The starting design, an 87-residue minibinder, was modelled against a cyclic nucleotide-binding domain-containing protein from unclassified Armatimonadota.

Target sequence: MGLLENLRHSYLVEGLTNDEIAAVASVADEMSFAADEDIIREGELATEIYVLLEGKVRVTTSTGEIIARLGPGAVFGELALFQHDDRTATVTADTAAVLARASASSLNALIDSNPGAGVKVLRNLGKTLCQRLRSSNVQLEAVLASL

Starting design: SEKRKEVAKELLDEVKEEKEDADSFLGIFVALVVVVGNGELFDVVRERVEDLDGEDIQFLIQIVRLLVKNDEDQDEIIEELEEVLKQ

Predicted starting complex, target first:
Amino acid sequence: MGLLENLRHSYLVEGLTNDEIAAVASVADEMSFAADEDIIREGELATEIYVLLEGKVRVTTSTGEIIARLGPGAVFGELALFQHDDRTATVTADTAAVLARASASSLNALIDSNPGAGVKVLRNLGKTLCQRLRSSNVQLEAVLASL
Amino acid sequence: SEKRKEVAKELLDEVKEEKEDADSFLGIFVALVVVVGNGELFDVVRERVEDLDGEDIQFLIQIVRLLVKNDEDQDEIIEELEEVLKQ
């Protein structure tokens, strides 16, 4: 209930039916992070995708410069779906944060088990990536980390 | 998988018909990177590149560099896009 309800506010699930959102929620875990706790560390293998449900996160370069801040509804880490090897920036909780986490492999499997949900999620991720690349004053590294 | 092929077919049909909104086209293209082979991506690029303005073509080059991991396939697609920009 909490995870399902919170996912409805993300653009990951825009246009999905209630049953399709439930299918997405079924492959996701809810996680909590304390302020200043790292969620993604630069150099780690990119295996998981996150939706920010509550709180704020910041994206930092290897030199520690903050290059983006994200609020609830944001999706990040999605480059894991595109067979990227390593995270290119660090994502840290700016405040106490609650996230949904799903593995790239489980989201890929969702395409096979529920094609309607899968196709819509992929389109939503694609639009999000394009919006970030177009509107961003942020370096490519921040876009990669937020995927 | 047969379901993945059905998804790919639906996205391929949709991307070829999305001519009014470059952001929608680009979003569908990103989705295709997950579900189709690079030959099919190249076919989409060749079919649709004349419908994009120069800013959108430069943007598609960035997407291809970011998302298409096989260097030979990446280079092939980017060369096609860069040749159109020179016109």

The binder rested on a largely helical surface. Its first helix ran along target residues Ile111, Asp112, Pro115, Val119 and Arg123, its second covered Phe82 and Leu122, and its fourth reached Leu79, Leu129, Leu133 and Arg134. All structures and binding changes described here were computational predictions, not observations. Each mutant was made from, and compared with, the best design so far, termed the reference. Substitutions always refer to the binder.

## Ala31→Met and Leu66→Phe

Ala31 touched target Leu122, while Leu66 lay among Leu79, Leu129, Leu144 and Leu147. Introduced into the reference, these substitutions impaired predicted binding and were discarded. Met31 additionally reached Phe82 and Gly126, but Phe66 retained only Leu144, and the binder shifted. Either larger side chain may have crowded the interface.

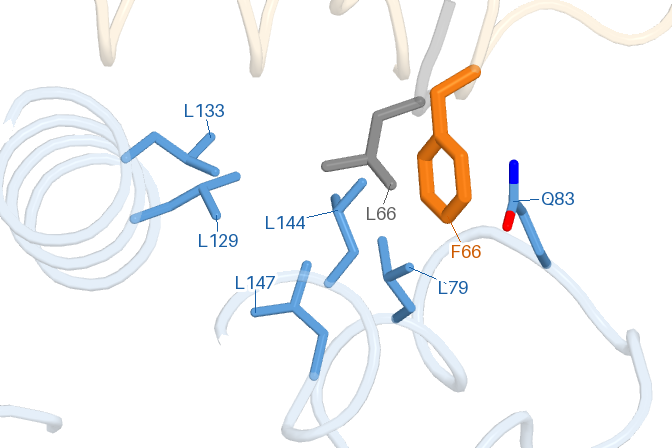
Leu66→Phe near target Leu79, Leu129, Leu144 and Leu147, with the old side chain gray, the new one orange and target residues blue. These views use one predicted model apiece and draw its polar contacts as dashes; the discussion ignores those that don't recur across predictions.

## Lys3→Phe and Ala31→Ser

Lys3 lay against target Asp112 and Pro115, and Ala31 against Leu122. With both replaced, the binder was predicted to bind far more loosely, so the reference stood. Phe3 added Ile111 and Ser31 hydrogen-bonded to the Leu122 backbone, but contacts elsewhere lapsed. Bulk at position 3 or a hydroxyl in nonpolar surroundings could have been responsible.

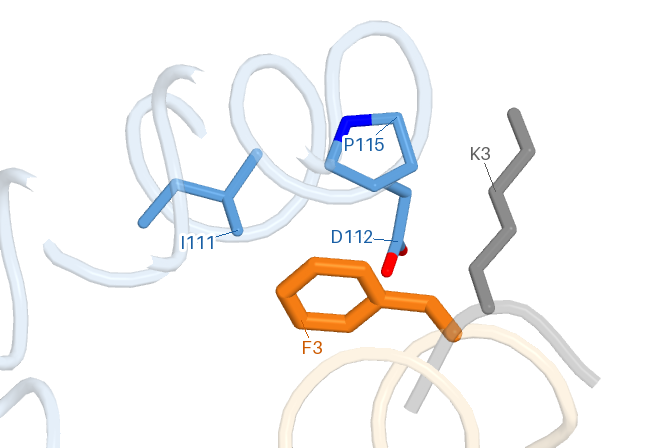
Lys3→Phe beside target Ile111, Asp112 and Pro115, with the old binder laid onto the new pose.

## Leu11→Val

Leu11 rested on target Arg123. The outcome of this substitution was a large loss of predicted binding, and leucine was kept. Val11 touched Val119 instead, the binder moved, and Lys3 and Arg4 lost contacts. The shorter, β-branched side chain probably supported the first helix less well.

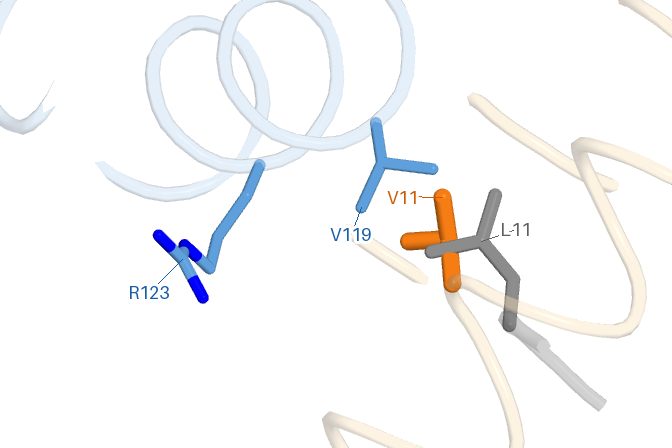
Leu11→Val with target Val119 and Arg123.

## Phe59→Met

Phe59 covered target Cys130, Leu133 and Arg134. Methionine made little computed difference and was not adopted. It kept Leu133 and Arg134, suggesting that neither an aromatic ring nor the Cys130 contact was essential.

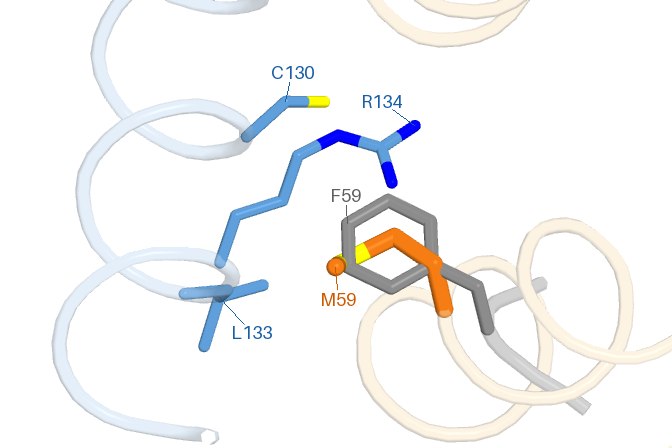
Phe59→Met with target Cys130, Leu133 and Arg134.

## Glu10→Val and Phe59→Leu

Glu10 had no steady target contact, whereas Phe59 sat on Cys130, Leu133 and Arg134. Together the substitutions appeared to help binding in the model, and this mutant became the reference. Val10 grazed Val119, Leu59 held Leu133 and Arg134, and the binder's Ile28 gained Arg123. Aliphatic side chains plausibly suited both patches, although neither substitution could be credited alone.

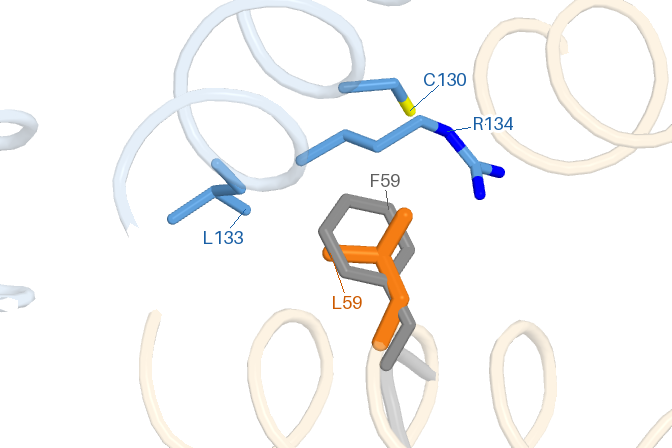
Phe59→Leu with target Cys130, Leu133 and Arg134.

## Lys69→Ser

In the new reference, the loop residue Lys69 only brushed target Phe82 and Gln83. Swapping in serine did not appreciably alter predicted binding, and lysine remained. Ser69 made no steady contact, so those glancing interactions probably contributed little.

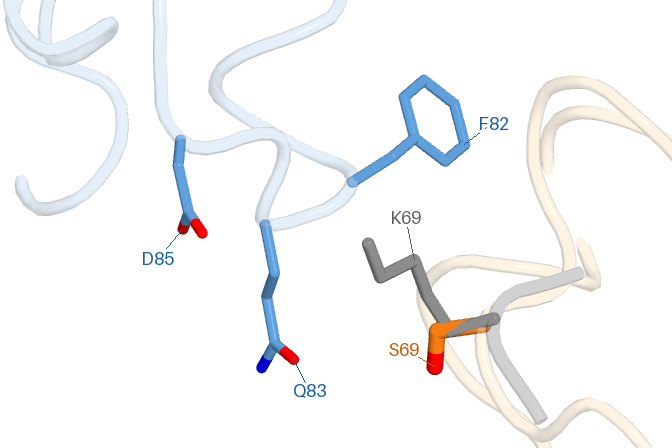
Lys69→Ser near target Phe82, Gln83 and Asp85.

## Glu14→Asp

Glu14 formed a salt bridge with target Arg123. With aspartate, the binder was expected to bind much as before, and the reference was unchanged. Asp14 preserved the bridge, the long, flexible arginine presumably accommodating a shorter acid.

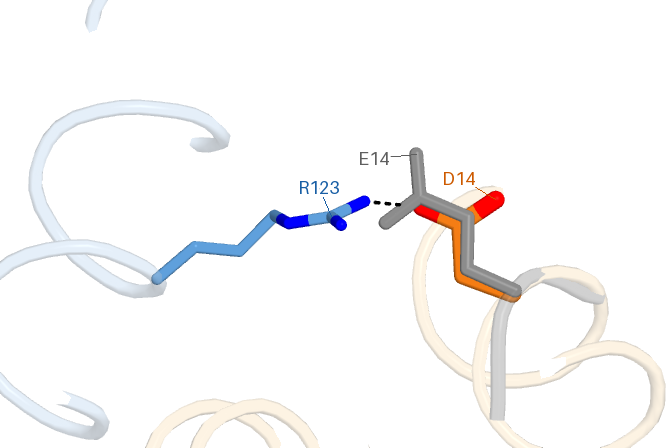
Glu14→Asp with target Arg123.

## Glu14→Tyr and Leu66→Ile

Glu14 paired with target Arg123, and Leu66 contacted Leu79, Leu129 and Leu144. The result was a loss of predicted binding, and both substitutions were dropped. Tyr14 lay against Val119 and Arg123 but could not form a salt bridge. Ile66 exchanged Leu129 and Leu144 for Leu133 and a backbone hydrogen bond to His84. The missing charge, the altered branching, or both may have been costly.

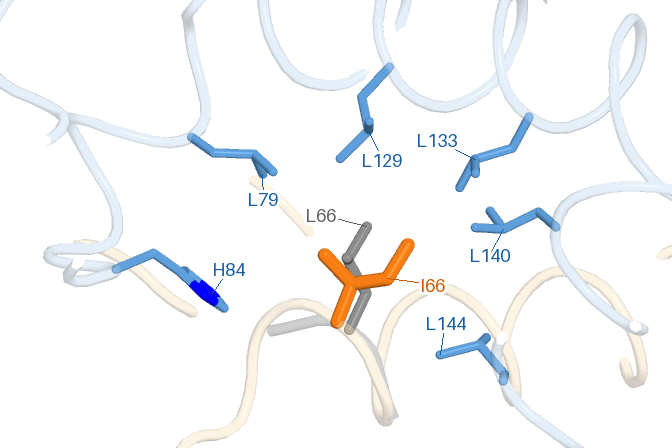
Leu66→Ile among target Leu79, His84, Leu129, Leu133, Leu140 and Leu144.

## Lys3→Gly

Lys3 leaned on target Asp112 and Pro115. The prediction for glycine was better binding, and it was carried into the reference. Gly3 only skimmed Ile111, Asp112 and Pro115; the binder's Glu6 gained Pro115, while Arg4 lost its hold on Asn108 and Ile111. Removing the side chain may have let the helix settle more comfortably, though the contacts alone did not explain the gain.

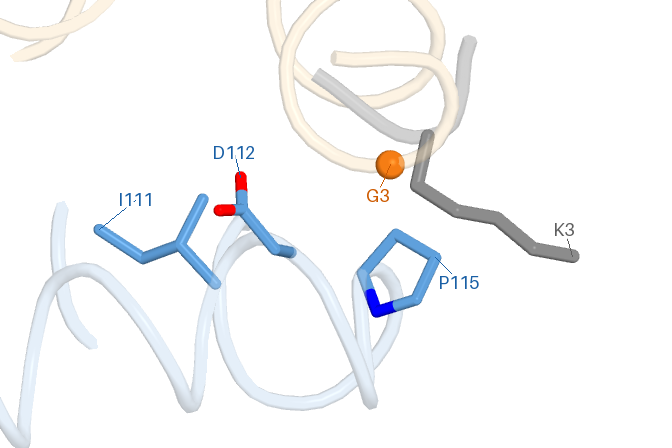
Lys3→Gly beside target Ile111, Asp112 and Pro115.

## Val36→Arg

Val36, in the loop after the second helix, made no steady target contact. Arginine seemed to hurt modelled binding and was rejected. It made no steady contact either, yet the binder's Val7, Val33 and Leu66 lost Ile111, Phe82 and Leu144, respectively. The effect was probably indirect, perhaps through the binder's own packing.

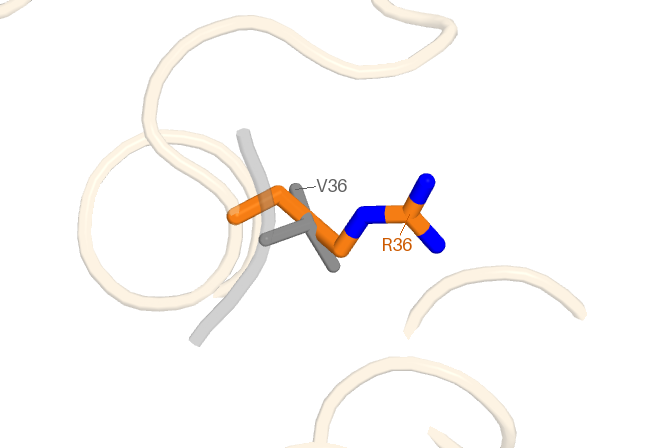
Val36→Arg, with no target residue close enough to be drawn.

## Leu11→Phe and Gly54→Lys

Leu11 now only grazed target Val119, and Gly54 had no steady partner. Placed in the reference, the pair left predicted binding about the same and was not retained. Phe11 reached Val119, Leu122 and Arg123, while Lys54 stayed clear of the target. The ring was apparently accommodated without net benefit.

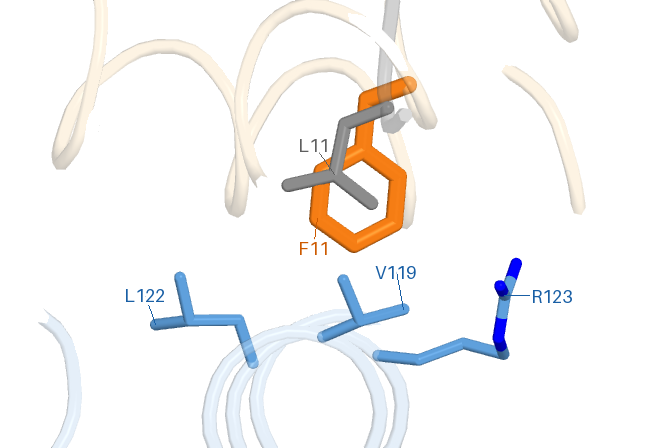
Leu11→Phe with target Val119, Leu122 and Arg123.

## Leu11→Phe and Val36→Arg

Leu11 lay at the edge of target Val119, and Val36 away from the interface. This mutant was predicted to bind far more loosely and was set aside. Phe11 touched Val119 and Leu122, Arg36 found no partner, and the binder's Val7 again lost Ile111. Arg36 was the likelier cause, having been unfavorable alone, although Phe11 may have compounded the loss.

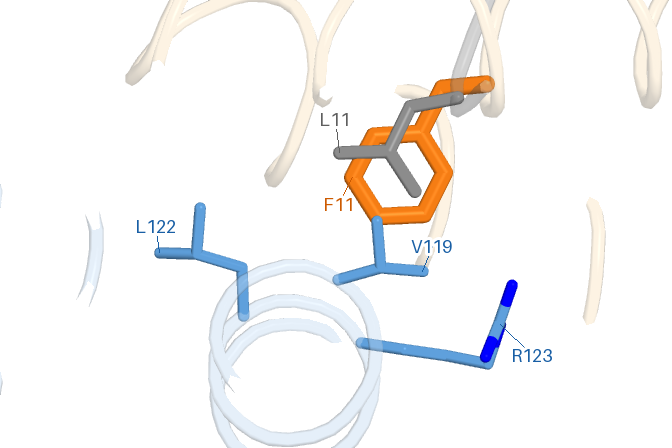
Leu11→Phe, in the mutant also carrying Arg36, with target Val119, Leu122 and Arg123.

## Arg4→Phe

Arg4 made only glancing contact with target Asn108, Ile111 and Asp112. The computed outcome was no real change, and arginine stayed. Phe4 packed against these residues and hydrogen-bonded to Asp112 through its backbone, but the binder's Val7 lost Ile111, possibly offsetting the new contacts.

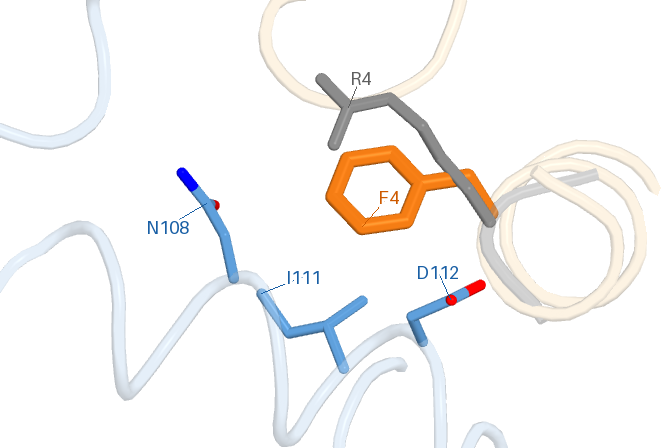
Arg4→Phe with target Asn108, Ile111 and Asp112.

## Asp53→Lys

The loop residue Asp53 had no steady target contact. Reversing its charge was predicted to change little and was not carried forward. Lys53 also lacked a partner, consistent with a position outside the interface.

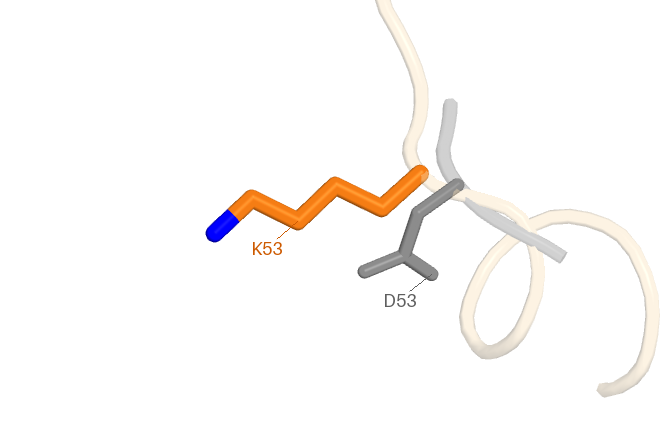
Asp53→Lys, with no target residue near enough to be shown.

## Val36→Arg and Lys69→Pro

Val36 lay off the interface, while Lys69 in this reference formed a salt bridge with target Asp85. The pair appeared to weaken binding in the model and was discarded. Neither new residue contacted the target steadily, and the binder's Leu66 traded Leu129 for Leu133. Arg36 alone could account for the loss, leaving the cost of proline uncertain.

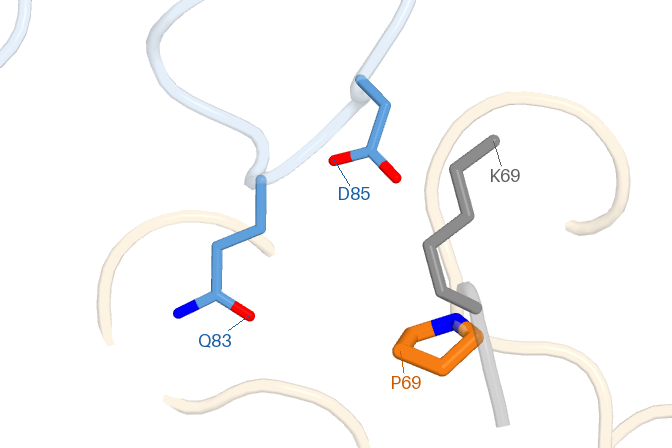
Lys69→Pro near target Gln83 and Asp85.

## Asp13→Asn

Asp13, in the first helix, had no steady target partner. Asparagine did not materially alter predicted binding, and the reference was retained. Asn13 likewise stayed clear of the target, so this charge probably mattered little.

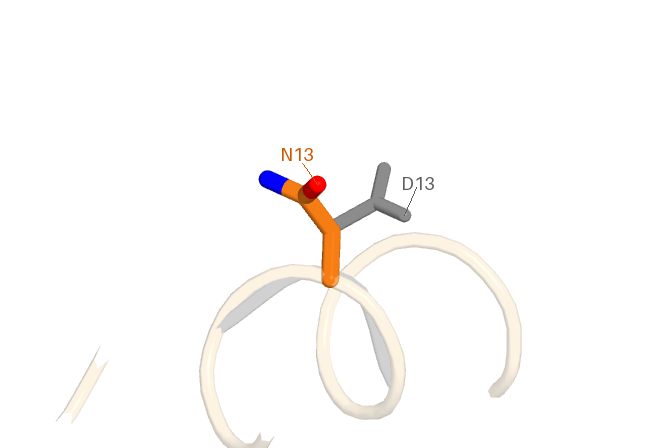
Asp13→Asn, with no target residue within drawing range.

## What the predictions favored

The best design carried Lys3→Gly, Glu10→Val and Phe59→Leu. It was predicted to bind far better than the starting design, with a confidently modelled interface.

Final design: SEGRKEVAKVLLDEVKEEKEDADSFLGIFVALVVVVGNGELFDVVRERVEDLDGEDIQLLIQIVRLLVKNDEDQDEIIEELEEVLKQ

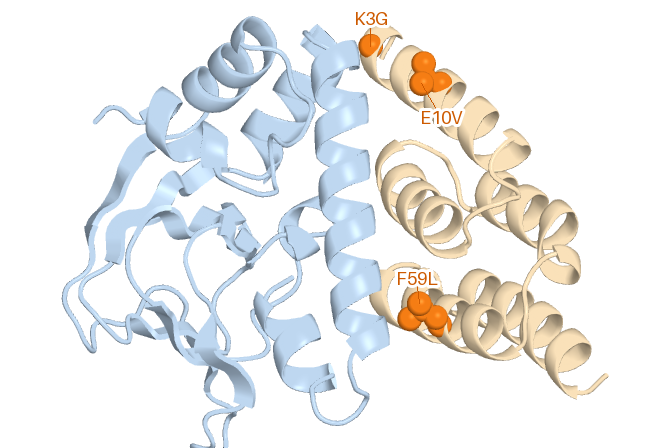
The whole final complex, with the target pale blue, the binder pale orange and side chains differing from the start as orange spheres.

The predictions favored a hydrophobic core of modestly sized side chains. Binder residues Val30, Ala31, Val33, Val34 and Leu67 together covered target Phe82, Leu122 and Leu129, while Leu66 fitted among Leu79, Leu129, Leu144 and Leu147. Val7 and Val10 met the patch around Val119, and Leu59 lay on Leu133 and Arg134. Glycine was preferred to lysine at position 3.

Around this core, acidic binder residues met the target's arginines: glutamate or aspartate at position 14 for Arg123, and Asp23, Glu55 and Asp56 for Arg134. Binder Lys69 paired with Asp85, although serine had been tolerated there.

The predictions argued against valine at position 11 and arginine at position 36. They also cautioned against replacing Ala31 or Leu66, or removing the acid at position 14, though these changes were tested only in pairs. Extra contacts from larger side chains did not by themselves improve predicted binding.